The target was a glutaredoxin family protein from Archaea, possibly a single domain of it.

Target sequence: MLSVTIYTKKECHLCLIAKEELEIIRREFHFTLEEVDIEKDAFAYEKFKHQIPIVEVDGEIISSGKVNGKKLKDKLKQGSQLR

Starting antibody Fv, numbered sequentially along each chain: VH: EVQLVESGGGLVQPGGSLRLSCAASGFTDDGSIMHWVRQAPGKGLEWVASILYDNSRKSYADSVKGRFTISADTSKNTAYLQMNSLRAEDTAVYYCARNEYDPNSITLKNAYWGQGTLVTVSS VL: DIQMTQSPSSLSASVGDRVTITCRASQSVVYYLAWYQQKPGKAPKLLIYSGSKLGSGVPSRFSGSRSGTDFTLTISSLQPEDFATYYCQQQFSSPYTFGQGTKVEIK

This is the structural model for those sequences.
Amino acid sequence: MLSVTIYTKKECHLCLIAKEELEIIRREFHFTLEEVDIEKDAFAYEKFKHQIPIVEVDGEIISSGKVNGKKLKDKLKQGSQLR
Amino acid sequence: EVQLVESGGGLVQPGGSLRLSCAASGFTDDGSIMHWVRQAPGKGLEWVASILYDNSRKSYADSVKGRFTISADTSKNTAYLQMNSLRAEDTAVYYCARNEYDPNSITLKNAYWGQGTLVTVSS
Amino acid sequence: DIQMTQSPSSLSASVGDRVTITCRASQSVVYYLAWYQQKPGKAPKLLIYSGSKLGSGVPSRFSGSRSGTDFTLTISSLQPEDFATYYCQQQFSSPYTFGQGTKVEIK
Repeated sequence: MLSVTIYTKKECHLCLIAKEELEIIRREFHFTLEEVDIEKDAFAYEKFKHQIPIVEVDGEIISSGKVNGKKLKDKLKQGSQLR
Repeated sequence: EVQLVESGGGLVQPGGSLRLSCAASGFTDDGSIMHWVRQAPGKGLEWVASILYDNSRKSYADSVKGRFTISADTSKNTAYLQMNSLRAEDTAVYYCARNEYDPNSITLKNAYWGQGTLVTVSS
Repeated sequence: DIQMTQSPSSLSASVGDRVTITCRASQSVVYYLAWYQQKPGKAPKLLIYSGSKLGSGVPSRFSGSRSGTDFTLTISSLQPEDFATYYCQQQFSSPYTFGQGTKVEIK
């Protein structure tokens, strides 16, 4: 099962939109989802504070600022994660 | 190429002060993190402090908080550890370490280490 | 603070043996875990970062894996230069804590 990580912070409107998009995709595909608050990781905050939300699959960044649903679904299809 | 050279270790009495330096070469300033890690004789590794190279973020182990100050001078590519109110339990080899830059990763790939400098706190 | 429990504290092995060392985090660190090798009188050397990614110039006999909060370093065929002490370190949040170390000795 592929691991999807989203990097967010508090009071981030684009992050809320991205999380909703991921839940829509999750209705169709199986993946684990972990959320990382970049405000609790000093390195992540300084590196990514202007690029969130960031979405990773198995440690590879696939999109920033928004969910790239096509790219995520393509990764999930290659891993046979279809529900 | 990347090099880290520590200096400033030595023998000091309890309650004394010492400043360690970590001179770096071959680095860019793209969000690099400098670390101090110490190792008491015969003991394991202990994280001491970290700094973003632009001085914007610093963090310390509880055992040194209030006594040690980490800083960096970007014009000299040098990080410092100012150690005040030294205690016998601060006796250790002090290493500096720095992450390898990776624009696509937030993990700390701490590939670069100095050879260490010995600090001895004894009467 | 995240505690890193490393096991075993020491082991004896022969050249050619498969060696495994385990590190357990007291809470999730996602995949933010590194493994280091250290020989006496020398600085630590990075082996594995991000739980499973091989450091530059590290032989392929070294590998890392994750199962939840349990992380494993594996040496598939132990070589004479691999007798050393091994440390894990979580890199999820400060304080960036180390495990207590595992000494690998020649049998």

All structures and outcomes here were predicted by computation, and none was measured in an experiment.

Round 1 changed S to N at heavy position 56, in CDR-H2, and was predicted to weaken binding greatly. The serine had only grazed target E46, and the variant could not be placed reliably on the target. So faint a contact did not explain the loss. The starting design remained the parent.

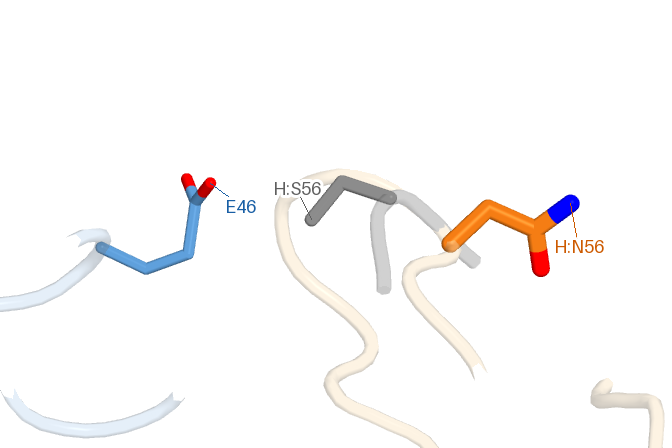
S to N at heavy position 56 near target E46, with the variant laid onto the parent's pose, the old side chain gray, the new one orange and target residues blue. Dashes in these pictures mark polar contacts in a single prediction; only those that persist from model to model count as bonds in the text.

In round 2, Y to W at light position 31, in CDR-L1, was predicted to strengthen binding. The tyrosine had hydrogen-bonded to target E56 and rested against G59. Tryptophan instead hydrogen-bonded to target S3 and lay across the loop residues D58 and G59, which its broader ring probably covered better.

Elsewhere, light S28 and the framework residue light R66 gained hydrogen bonds to target E34 and S3, respectively, and heavy I106 reached target I54. Light Y32 lost its hydrogen bond to target Y7. The variant became the parent.

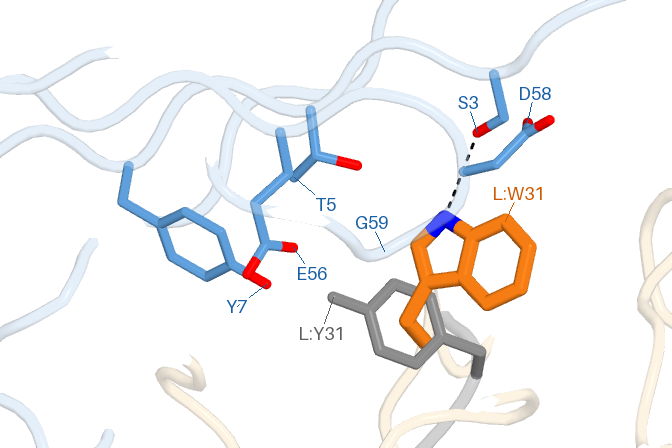
Y to W at light position 31, with target S3, T5, Y7, E56, D58 and G59.

Round 3 tried S to T at heavy position 105, in CDR-H3, and predicted binding weakened sharply. Serine had brushed target F48 and I61, whereas threonine hydrogen-bonded to the backbone of target G59. Light Y32 regained its bond to target Y7, while light R66 lost its bond to S3. These exchanges did not account for so large a drop, and the substitution was discarded.

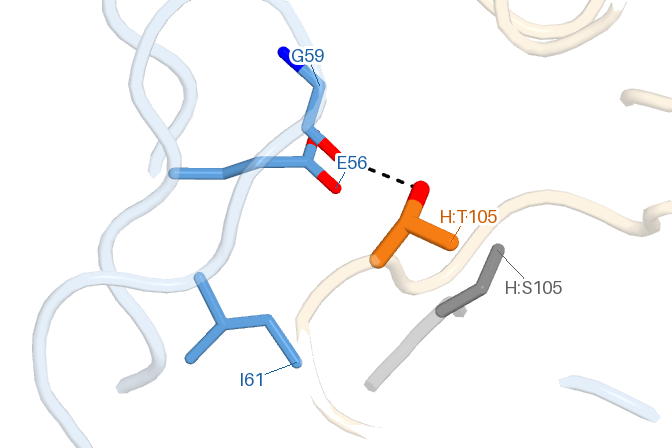
S to T at heavy position 105, with target E56, G59 and I61.

Next door, N to T at heavy position 104 was predicted to weaken binding in round 4. Asparagine had been in marginal contact with target I61, and the threonine variant formed a main-chain hydrogen bond with that strand residue. However, light F92 lost contact with target K40. The cause of the decline was uncertain, but a new hydrogen bond had not ensured improvement. The parent was kept.

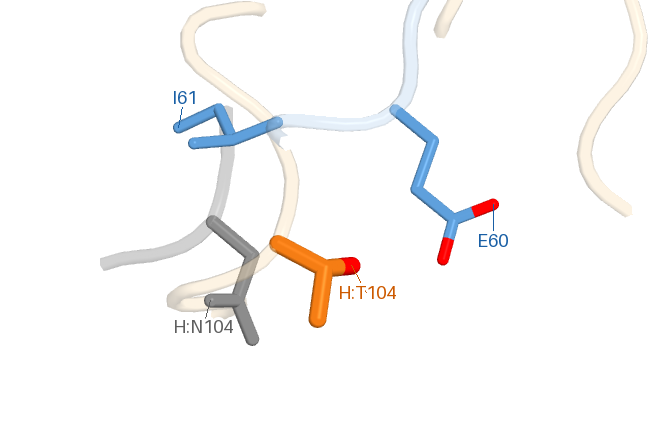
N to T at heavy position 104, with target E60 and I61.

Round 5 substituted I to S at heavy position 106, also in CDR-H3, with a large predicted weakening of binding. Isoleucine had nestled among target Y7, I38, F48 and I54, a largely hydrophobic cluster. With serine, no dependable binding arrangement emerged. A small polar side chain probably could not fill this greasy site, and isoleucine was retained.

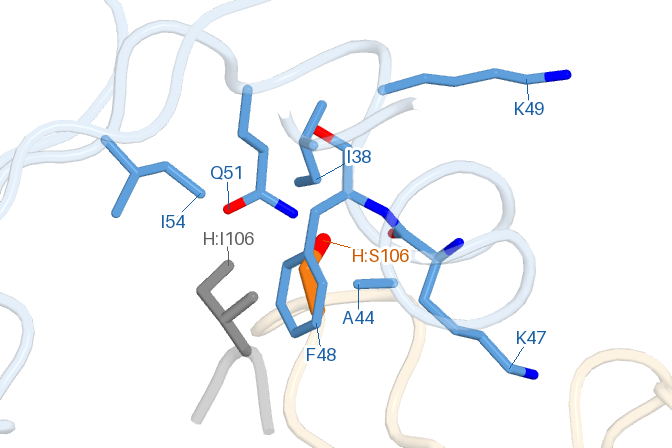
I to S at heavy position 106, laid onto the parent's pose, with target I38, A44, K47, F48, K49, Q51 and I54.

Binding was predicted to weaken in round 6, with V to P at light position 30 in CDR-L1. Valine had lain against target strand residues T5 and V36, and proline kept only V36. Light Y32 gained contact with target D41, but the hydrogen bonds from light S28 to target E34 and light R66 to target S3 disappeared. Proline restricts the backbone and may have shifted the loop. Valine stayed.

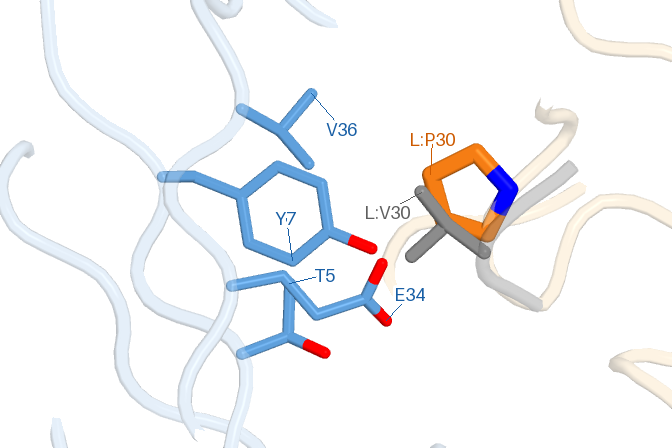
V to P at light position 30, with target T5, Y7, E34 and V36.

Round 7 made S to D at light position 52, in CDR-L2, which was predicted to weaken binding severely. Serine had sat at the fringe of target D58, and the variant's placement was too uncertain to interpret. Repulsion between neighboring carboxylates was a plausible cause. The substitution was dropped.

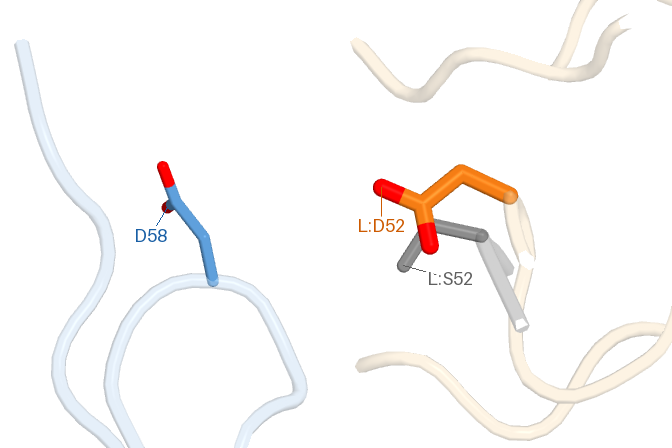
S to D at light position 52, with target D58.

For round 8, D to E at heavy position 30, in CDR-H1, left predicted binding essentially unchanged. Aspartate had skimmed target K47, and the longer glutamate found no lasting partner. Light R66 also lost its hydrogen bond to target S3, without evident cost. The position seemed peripheral, and the parent stood.

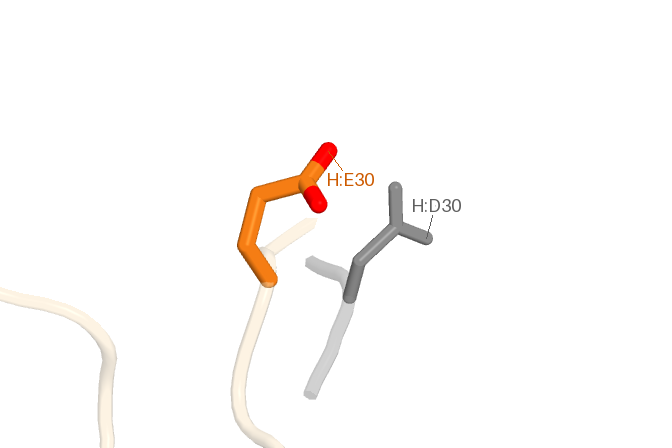
D to E at heavy position 30, with the old binder laid onto the new pose and no target residue near enough to draw.

In round 9, L to I at heavy position 52, in CDR-H2, was predicted to weaken binding. Leucine had leaned on the target helix at F43. Isoleucine touched both F43 and E46, while light F92 lost target K40. The two side chains are isomers, so shape may have mattered, with branching nearer the backbone fitting less well. Leucine was kept.

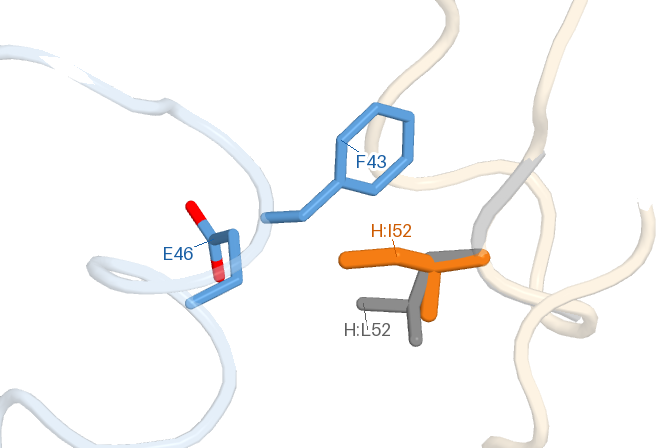
L to I at heavy position 52, with the old binder laid onto the new pose, showing target F43 and E46.

Round 10 brought Y to R at light position 32, in CDR-L1, and predicted binding strengthened greatly. Tyrosine had rested against target Y7, whereas arginine formed a salt bridge with the target loop residue D41. Its long, positively charged side chain suited that acid and probably drove the gain. Heavy I33 also picked up target K47, while light F92 lost K40. This variant, carrying light W31 and R32, became the parent.

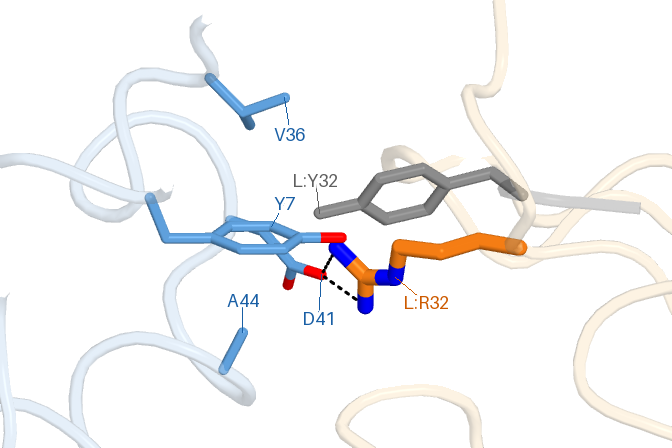
Y to R at light position 32, with target Y7, V36, D41 and A44.

Round 11 repeated S to T at heavy position 105 on the new parent, with little change in predicted binding. Threonine again traded faint contacts with target F48 and I61 for a hydrogen bond to the G59 backbone. Light S50 bonded to that backbone too, but light R32 lost its salt bridge to target D41. Gains and losses may have balanced, though the contrast with round 3 remained unexplained. Serine stayed.

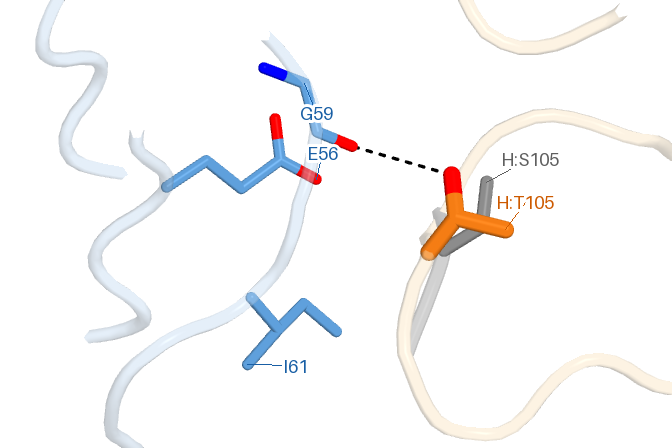
S to T at heavy position 105, with target E56, G59 and I61.

A weakening of binding was predicted for round 12, S to Y at heavy position 50 in CDR-H2. Serine had fitted against target F43, but tyrosine only grazed A42 and F43. Heavy L108 gained contact with F43, while heavy R57 and S59 lost it and heavy I33 lost target K47. The bulky ring probably crowded the site that received the helix, and it was not carried forward.

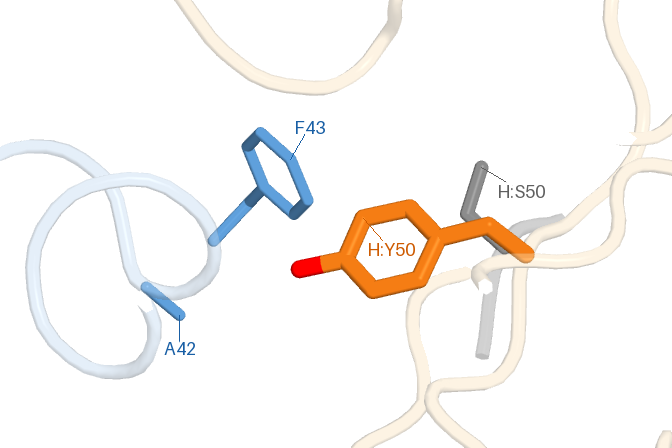
S to Y at heavy position 50, with target A42 and F43.

Round 13 returned to N to T at heavy position 104, and predicted binding hardly moved. In this parent, asparagine already made the main-chain hydrogen bond with target I61, and threonine preserved it. Together with round 4, this showed that a substitution's computed effect could depend on the parent. Asparagine was retained.

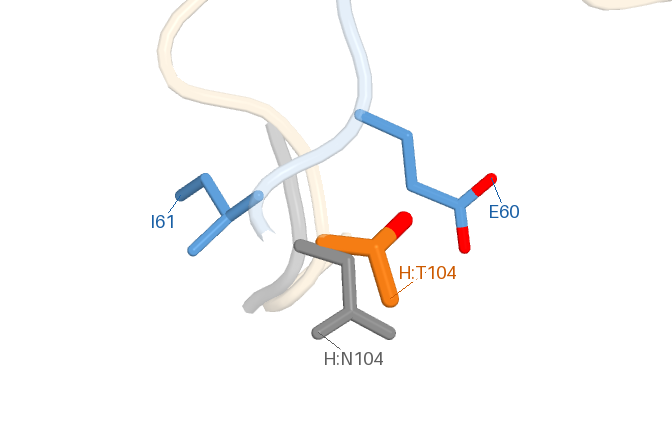
N to T at heavy position 104, with target E60 and I61.

N to Y at heavy position 104, in round 14, made no appreciable difference to predicted binding. The bond to target I61 persisted despite the much larger side chain. Because it joined backbone to backbone, side-chain identity apparently mattered little in this parent, which stayed in place.

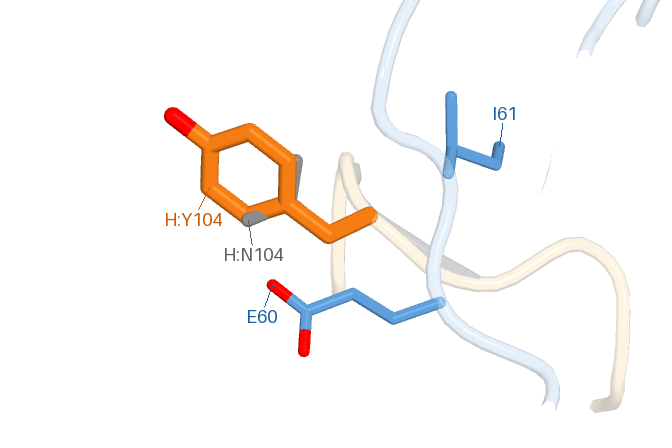
N to Y at heavy position 104, with target E60 and I61.

Round 15 changed G to N at heavy position 31, in CDR-H1, and binding was predicted to stay about the same. Both residues made only glancing contact with target K47. The added amide seemed to be tolerated without finding a partner, and glycine was kept.

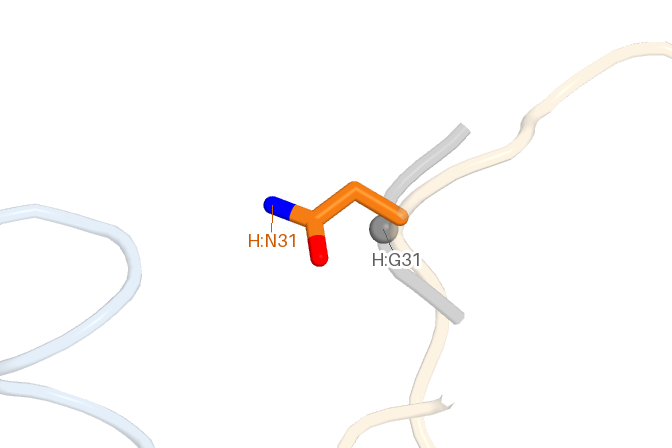
G to N at heavy position 31, with no target residue near enough to draw.

In round 16, S to R at heavy position 50 was predicted to weaken binding drastically. Arginine touched target F43, as serine had, but heavy S59 and light Y96 lost F43, and heavy I33 lost target K47. As with tyrosine, extra bulk probably displaced neighboring contacts, and a charge in this snug site may have added to the cost. Serine remained.

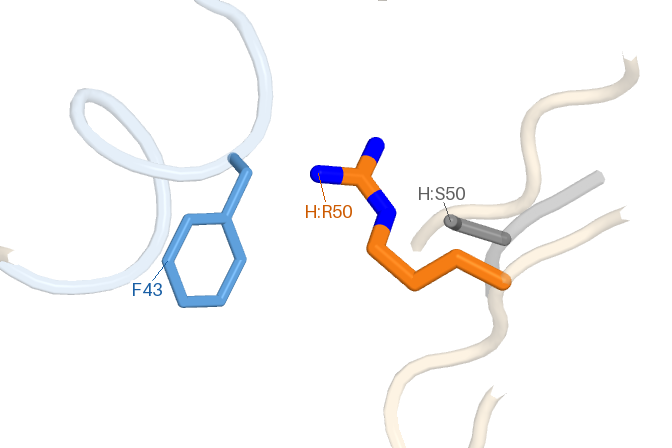
S to R at heavy position 50, with target F43.

The best design was therefore the round 10 variant, with Y to W at light position 31 and Y to R at light position 32. It was predicted to bind far more strongly than the starting design, through a confidently modelled interface.

Final sequence: VH: EVQLVESGGGLVQPGGSLRLSCAASGFTDDGSIMHWVRQAPGKGLEWVASILYDNSRKSYADSVKGRFTISADTSKNTAYLQMNSLRAEDTAVYYCARNEYDPNSITLKNAYWGQGTLVTVSS VL: DIQMTQSPSSLSASVGDRVTITCRASQSVVWRLAWYQQKPGKAPKLLIYSGSKLGSGVPSRFSGSRSGTDFTLTISSLQPEDFATYYCQQQFSSPYTFGQGTKVEIK

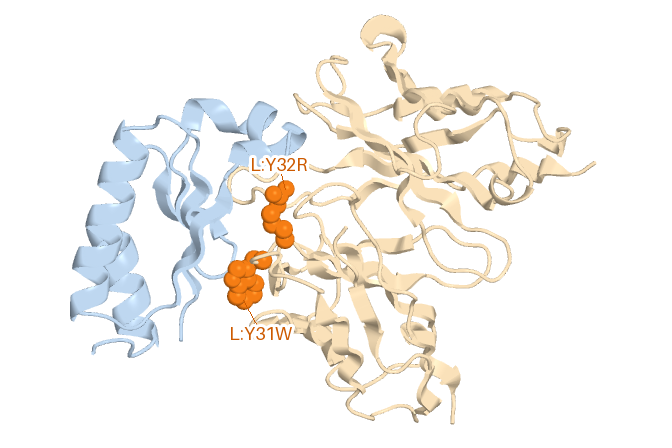
The whole final complex, with the target pale blue, the binder pale orange and the side chains that differed from the start as orange spheres.

On the light chain, the predictions favored a broad aromatic at position 31, covering target D58 and G59 and hydrogen-bonding to S3, and a long positive side chain at 32, facing target D41. Light V30 and F92 supplied nonpolar contact with target V36, light S28 and R66 engaged target E34, and light Y96 met D41 and F43.

On the heavy chain, they favored a sizeable hydrophobic residue at 106, against target Y7, F48 and I54. Around the target helix at F43, they favored a small residue at heavy 50 and leucine at heavy 52, supported by heavy I33, S59 and R57, which also formed a salt bridge with target E46. Heavy 104 contributed through its backbone, while heavy 30 and 31 tolerated the changes tried.

The predictions argued against bulk at heavy 50, a small polar residue at heavy 106, proline at light 30, an acid at light 52 beside target D58, isoleucine at heavy 52 and asparagine at heavy 56. Threonine at heavy 104 or 105 was at best neutral, even where it added a hydrogen bond.